Side-chain replacements in a minibinder against a four helix bundle protein

The target is a four helix bundle protein from Bacteroidota, or possibly one domain of it.

Target sequence: MTFEFSLKIIALSEELRAIHKYEMASQIFRSGTSIGANIMEAQNAESKADFIYKFKRSAKESDEFHYWLKLCEASDLHPNPSKEVHSELRSISLIISKIISSSKKG

Starting binder sequence: SSASMVEIRIRTLRSLLAEDPDDEPVRNALEFAEIVLDAIEDSEDDDDDDEELTAAIYSFLTSAFDRAVALFRARRQ

A model of the two together, with the target as the first chain:
């Protein structure tokens, strides 16, 4: 669920802030919660084009968030994100991609 | 099942659209459902993660359907 995923992102951001990694915390919070926010906006889309656009925006934020997670994993100065965050990101990204692809078949 | 509940709601939305073909929320909900359900059909159910994700997708669709029905009914009061 994207809402539950966002709650885990908020927790990760707070963990980073607790060890004074404010810049990474900000990027994780913003990009990570935007994934779910764009999907939520798609529920109320005004057209098929708008619906697809919202999912494309979510895909872009998912790619950015993945990059920040990779940096956390590569850095000895940041906590490692949980396996659950990685697994949920993979699942969310896959279905976003499939929804975008499905829209071309119509 | 969740799939059956989605199908029942689609049938309801089609009936409402037939009553008012210009109702945008109902038309949109049906179009979005077709896109999302096609995406699910392209995924095979090989994993437990797929089951949890599929349930989340049906919940997403159900929320969209119920909103469209509510808006339709509010216009008719």
């Amino acid at each position: 669920m994207t809402f539950e995923f966002s709650l885990k992102i908020i927790a990760l951001s707070e963990e980073l802030r607790a060890i004074h990694k404010y810049e990474m915390a900000s990027q994780i919070f913003r990009s990570g919660t935007s994934i779910g926010a764009n999907i939520m906006e798609a529920q109320n889309a005004e057209s098929k084009a708008d619906f697809i656009y919202k999912f494309k925006r979510s895909a872009k934020e998912s790619d950015e968030f993945h990059y920040w997670l990779k940096l956390c994993e590569a850095s000895d100065l940041h906590p490692n994100p949980s396996k659950e965050v990685h697994s949920e990101l993979r699942s969310i990204s896959l279905i976003i991609s499939k929804i975008i692809s499905s829209s071309k078949k119509g | 099942s969740s799939a059956s509940m989605v199908e029942i709601r689609i049938r309801t939305l089609r009936s409402l659209l037939a009553e008012d073909p210009d109702d945008e929320p109902v038309r949109n909900a049906l179009e979005f459902a077709e896109i999302v359900l096609d995406a699910i059909e392209d995924s095979e159910d090989d994993d437990d993660d797929d089951e949890e994700l599929t349930a989340a997708i049906y919940s997403f669709l159900t929320s969209a359907f119920d909103r469209a029905v509510a808006l339709f009914r509010a216009r008719r009061q």

All structures and binding outcomes here are computed predictions, and none comes from an assay.

The first variant is F32I+S63P. The binder's Phe32, in helix 2, lies against target Ala45, Ser47 and Phe51, while its Ser63, in helix 3, only grazes target Gln43. If this pair is applied, predicted binding goes up greatly. The binder settles into a new position, with Ile32 against Phe51 and Pro63 against Gln43, and binder Ile35 reaches target Ile52. A smaller residue at 32 may let the helices seat better, though either replacement could be responsible. This becomes the best design so far, on which variants are built until another surpasses it.

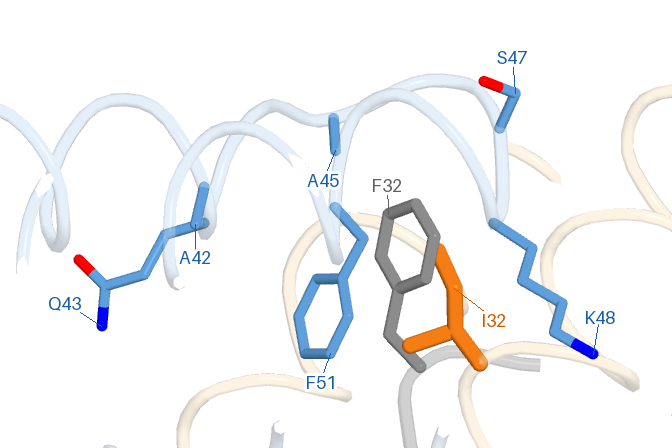
F32I is shown near target Ala45, Ser47 and Phe51, with the old side chain gray, the new one orange and target residues blue. Only one of the repeated predictions is pictured each time, with dashes for its possible hydrogen bonds; the text follows the consensus of the predictions, so the two can differ.

In A39T+R67Y, the binder's Ala39, in helix 2, starts out against target Lys98 and Ile99, with a backbone hydrogen bond to Ser102. Its Arg67, in helix 3, brushes the target from Gln43 to Glu46. Under this variant, the modelled interaction is strongly disfavoured. No reliable bound arrangement emerges, so new contacts cannot be assigned. A branched threonine may crowd the space that alanine fits, but the tyrosine could also matter. Both are dropped.

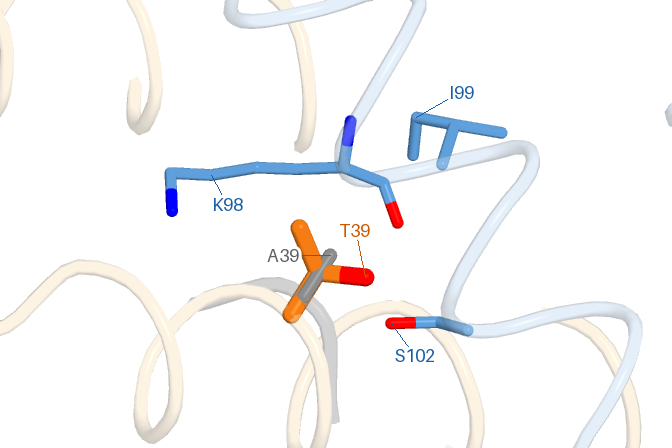
A39T is overlaid on the earlier design's pose beside target Lys98, Ile99 and Ser102.

E31L+E52Y replaces two binder glutamates: Glu31 in helix 2, which touches target Lys48, and Glu52 in helix 3, which touches target Met1. In this model, the pair appears to leave the binder much worse at binding. Leu31 meets Ser47 and Lys48, but Tyr52 finds no lasting partner. The binder moves, its Asn28 loses a hydrogen bond to the backbone of target Glu46, and its Ile35 leaves target Ser102 and Ser103. These losses probably outweigh the new contact, and neither replacement is kept.

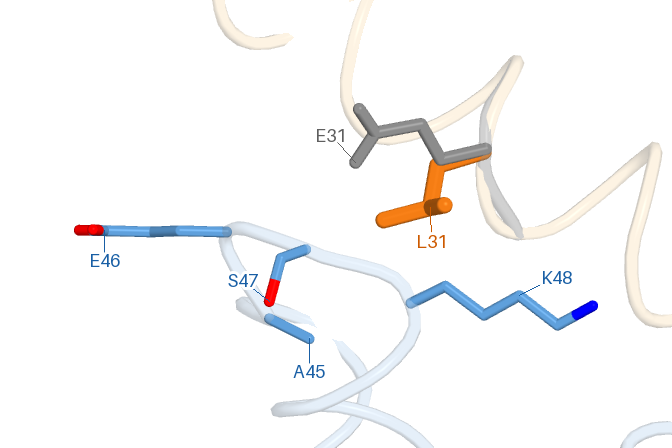
E31L is shown near target Ser47 and Lys48, with the old binder overlaid on the new pose.

A39I+E52N alters the binder's alanine beside target Lys98 and Ile99 and its glutamate beside target Met1. The prediction places it far below the best design so far. Binder Ile39 touches Lys98, Ile99 and Ser102 but lacks the backbone hydrogen bond, and Asn52 makes no stable contact. Binder Ile35 loses target Ile52, Ser102 and Ser103, which suggests that extra bulk at 39 props the helix away. The variant is discarded.

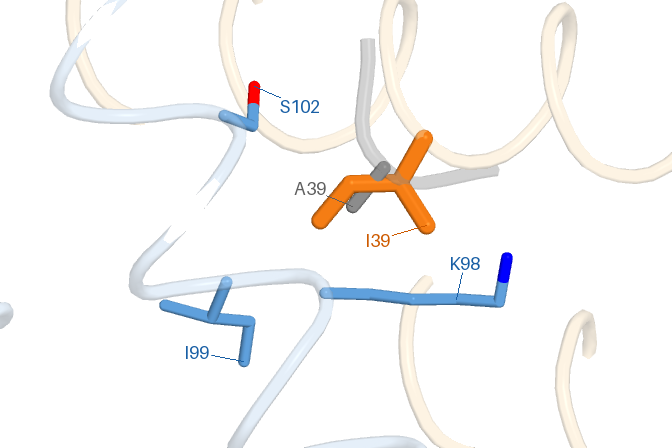
A39I is shown with target Lys98, Ile99 and Ser102.

I57V+R67N shortens two side chains in the binder's helix 3. Ile57 rests on target Ile95, and Arg67 skims the target around Asn44 and Ala45. Computationally, this binder compares unfavourably with the best design so far. Val57 still touches Ile95, whereas Asn67 has no consistent partner. Valine may fill the space less well, or arginine's reach may matter despite its light contact. Both original residues stay.

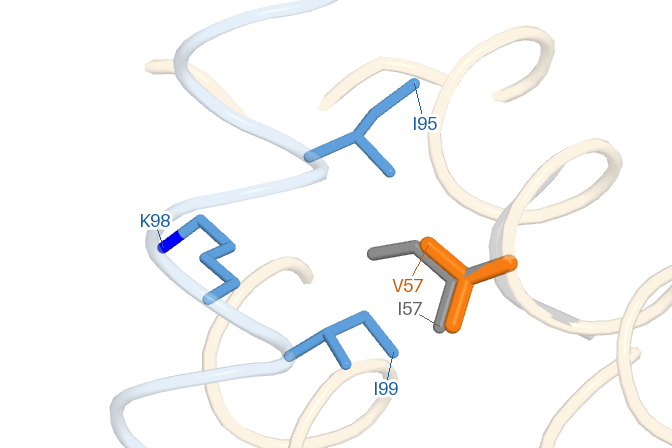
I57V is shown with target Ile95, Lys98 and Ile99.

I32L+A39M changes the binder's Ile32, which contacts target Phe51, and its Ala39, next to target Lys98 and Ile99. This variant will presumably bind far more weakly than the best design so far. The model cannot place it with confidence. Crowding at 39 is again plausible, although leucine's different shape at 32 may contribute. Neither is retained.

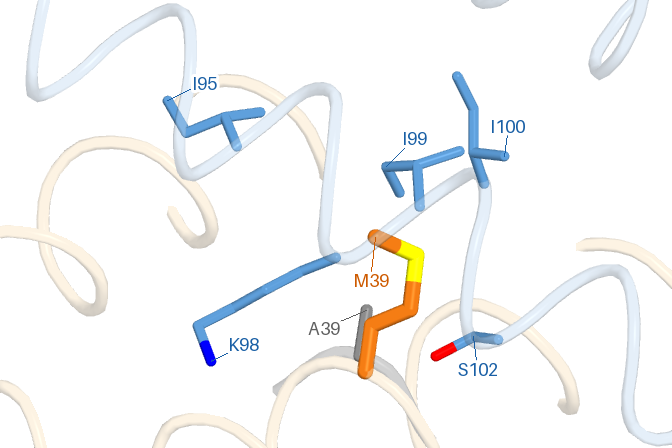
A39M is overlaid on the earlier design's pose near target Lys98, Ile99 and Ser102.

In D38E+F60A, the binder's Asp38, in helix 2, initially hydrogen-bonds to target Ser102 and forms a salt bridge with Lys105. Its Phe60, in helix 3, covers a mostly hydrophobic patch of target Ile39, Gln43, Phe51, Phe55, Ile95 and Ile99. With these replacements, predicted binding goes down. Glu38 touches Ser102 without either polar bond, and Ala60 retains only Phe51. Uncovering the patch is a likely cost, and the variant is set aside.

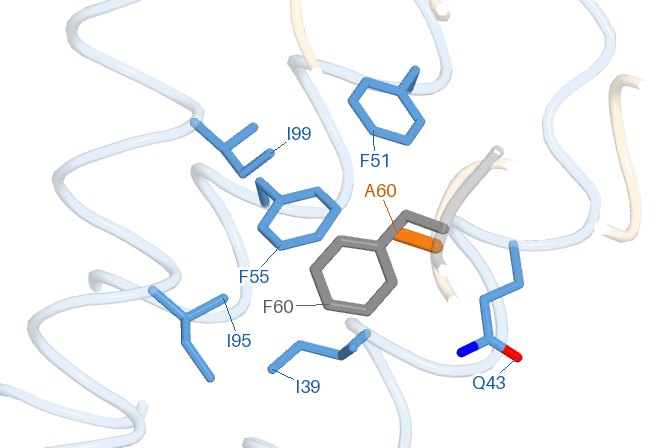
F60A is shown with target Ile39, Gln43, Phe51, Phe55, Ile95 and Ile99.

D38I+A39L replaces neighbouring binder residues that together contact target Lys98, Ile99, Ser102 and Lys105. Under this variant, the computed interaction is heavily disfavoured. Its placement is too uncertain to read contacts from. Adjacent bulky side chains may keep helix 2 from approaching the target, and neither is carried forward.

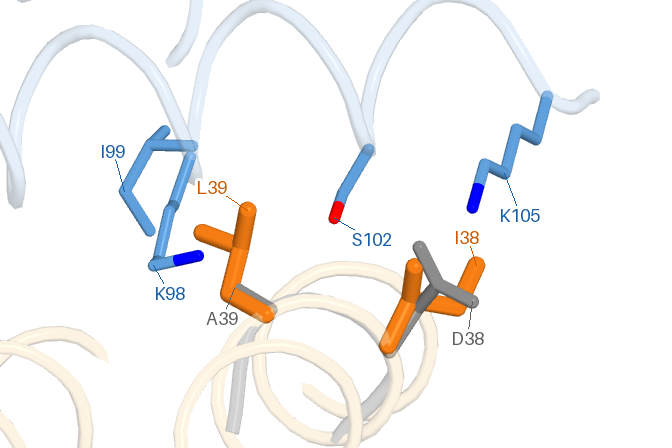
D38I+A39L is overlaid on the earlier design's pose beside target Lys98, Ile99, Ser102 and Lys105.

D46Q+F60W changes Asp46, a binder loop residue that forms a salt bridge with target Lys98, and Phe60, over the hydrophobic patch. In this model, the binder appears worse at binding. Gln46 hydrogen-bonds to Lys98, and binder Asp48 picks up a salt bridge to that lysine. Trp60 keeps much of the patch but loses target Phe51 and Ile99, so the larger ring may fit awkwardly. The pair is dropped.

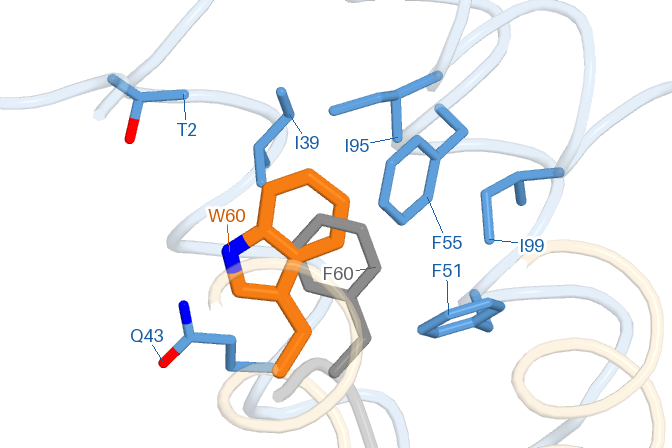
F60W is shown with target Ile39, Gln43, Phe51, Phe55, Ile95 and Ile99.

F60A+R67A trims both the binder's ring on the patch and its arginine near target Asn44. The prediction puts it far below the best design so far. Ala60 only grazes target Gln43 and Phe55, and Ala67 has no lasting contact. Binder Asn28 trades its hydrogen bond to target Glu46 for others along the neighbouring backbone, which apparently cannot make up for the weakened hold of helix 3. Neither alanine is kept.

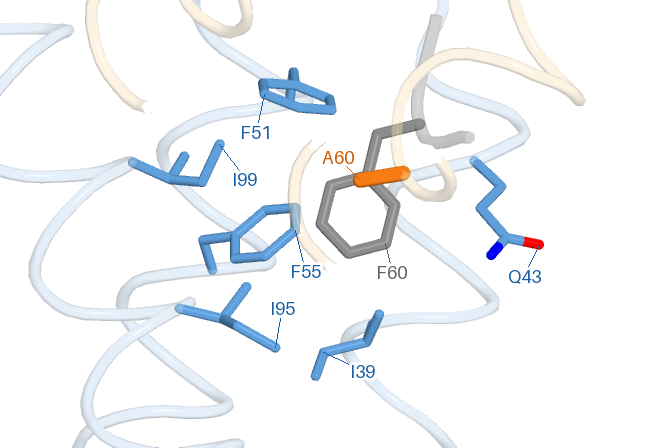
F60A is shown amid target Ile39, Gln43, Phe51, Phe55, Ile95 and Ile99.

D46L+A56R replaces the binder's Asp46, paired with target Lys98, and its Ala56, in helix 3, which lightly touches target Ile95. Computationally, it binds comparably to the best design so far. Leu46 gives up the salt bridge. Arg56 lies along target Met1 and Ile95, forms a salt bridge with Glu88 and hydrogen-bonds to Ser91. Gain and loss may cancel, or these polar bonds may count for little because they compete with water. The best design so far is unchanged.

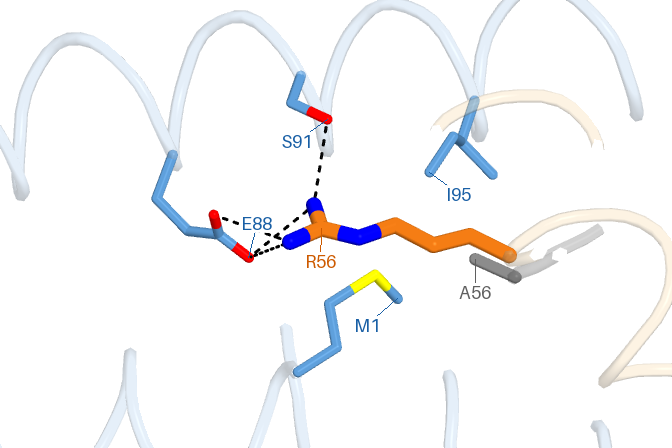
A56R is shown with target Met1, Glu88, Ser91 and Ile95.

D46F+S59D also removes the binder's aspartate beside target Lys98, and changes Ser59, in helix 3, which just reaches target Gln43. Weaker binding is expected than for the best design so far. Phe46 rests on target Leu94, Asp59 remains marginal, and binder Ile35 loses target Ile52. The new hydrophobic contact may not repay the lost salt bridge and looser fit. The variant is not adopted.

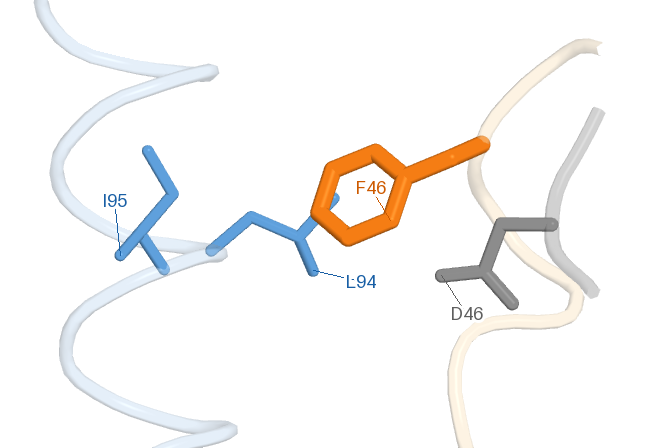
D46F is shown near target Leu94 and Ile95, with the old binder overlaid on the new pose.

E31I+D38T changes the binder's Glu31, against target Lys48, and its Asp38, bonded to target Ser102 and Lys105. If both are applied, predicted binding falls. Ile31 contacts Ser47 and Lys48, while Thr38 scarcely meets Ser102. As in the Leu31 variant, the binder moves and its Asn28 releases target Glu46. A hydrophobic residue at 31 may disturb the seating of this end of helix 2. Both are discarded.

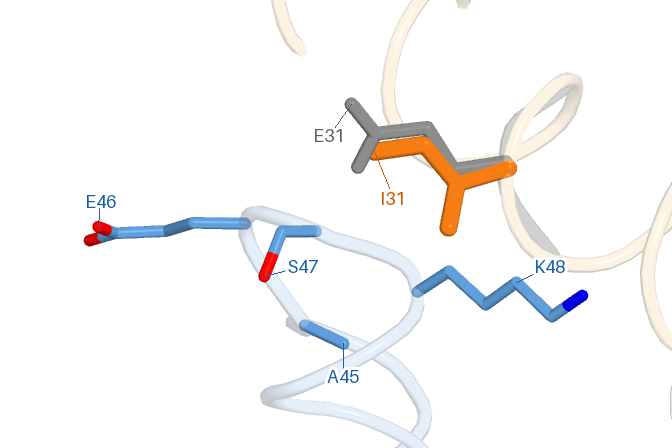
E31I is shown near target Ser47 and Lys48, with the old binder overlaid on the new pose.

E31D+A39L shortens the binder's glutamate at target Lys48 and enlarges its alanine at target Lys98 and Ile99. The modelled interaction is strongly disfavoured. Asp31 and Leu39 keep those partners, but the backbone hydrogen bond to target Ser102 disappears, and binder Ile35 loses target Ile52 and Ser103. This resembles the A39I variant and again suggests crowding. Neither replacement stays.

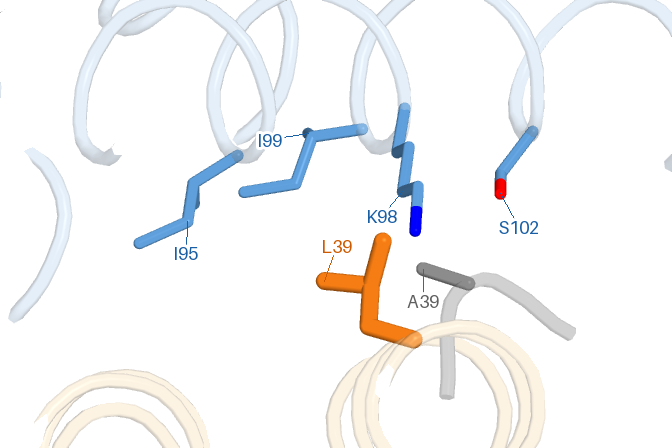
A39L is shown with target Ile95, Lys98, Ile99 and Ser102.

D38A+D42S removes two acids from the binder's helix 2. Asp38 bonds to target Ser102 and Lys105, and Asp42 forms a salt bridge with target Lys98. In this model, the binder appears better at binding. Ala38 only brushes Ser102, and Ser42 hydrogen-bonds to Lys98. The contacts alone do not explain the gain, though smaller, neutral residues may cost less to strip of water. Both replacements enter the best design so far.

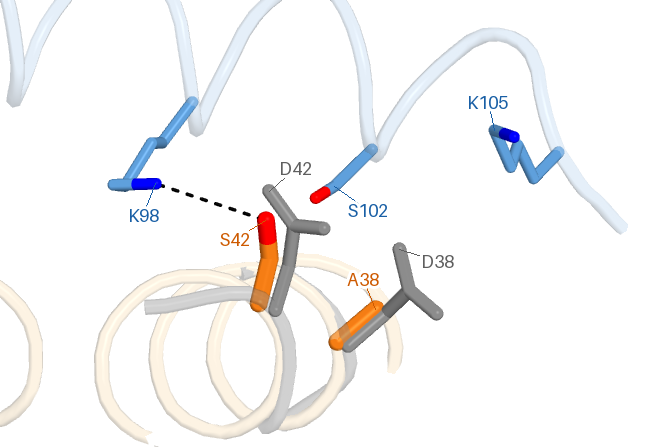
D38A+D42S is shown with target Lys98, Ser102 and Lys105.

F60L+P63K changes the binder's Phe60, on the hydrophobic patch, and its Pro63, against target Gln43. The prediction places it above the best design so far. Leu60 contacts target Gln43, Phe55 and Ile99, and Lys63 still lies against Gln43. Leucine may cover enough of the patch with an easier fit, while lysine restores the backbone hydrogen-bond donor that proline denies a helix. Their contributions cannot be separated, and both are kept.

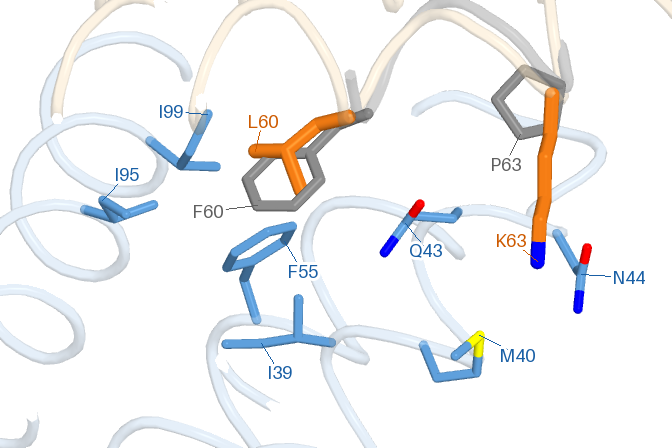
F60L+P63K is shown with target Ile39, Gln43, Phe55 and Ile99.

The best design overall is therefore the starting binder with F32I+D38A+D42S+F60L+S63K. It has a confidently modelled interface and is predicted to bind far better than the start.

Final binder sequence: SSASMVEIRIRTLRSLLAEDPDDEPVRNALEIAEIVLAAIESSEDDDDDDEELTAAIYSLLTKAFDRAVALFRARRQ

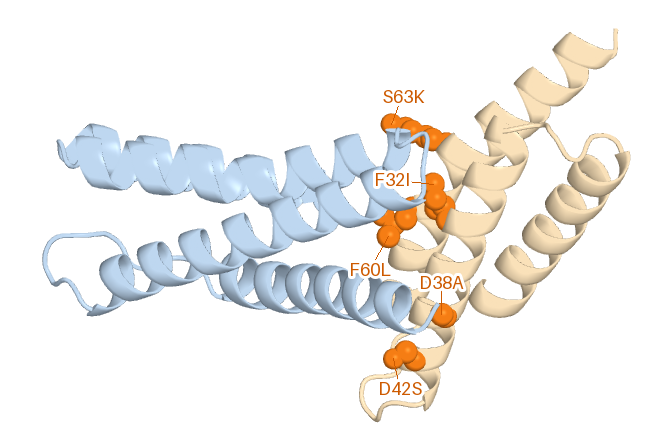
The whole final complex shows the target in pale blue, the binder in pale orange and side chains that differ from the start as orange spheres.

The predictions favour a binder that lays two helices closely against this target, with aliphatic side chains carrying the interface. In helix 2, Ile32 meets target Phe51, and Ile35 spans target Phe51, Ile52 and Ile99. In helix 3, Leu53 and Ile57 cover target Ile95. Position 60 seems to need a medium-sized hydrophobic residue against target Phe55 and Ile99: the best design has leucine, while alanine and tryptophan appear only in variants predicted to be weaker.

Small residues are favoured where helix 2 passes target Lys98 to Ser102, namely Ala38, Ala39 and Ser42. Around the edge, the favoured binder keeps polar side chains: Asn28 at the backbone of target Glu46, Glu31 at target Lys48, Asp46 at target Lys98, Glu52 at target Met1, Lys63 at target Gln43 and Arg67 at the backbone of target Ala45.

Since replacements always come in pairs, each preference is an inference. The most consistent warning is against enlarging binder Ala39, as every variant that does so is predicted to bind far worse. The predictions also discourage hydrophobic residues at binder position 31, replacing Glu52 or Arg67, and assuming that more salt bridges make a better design.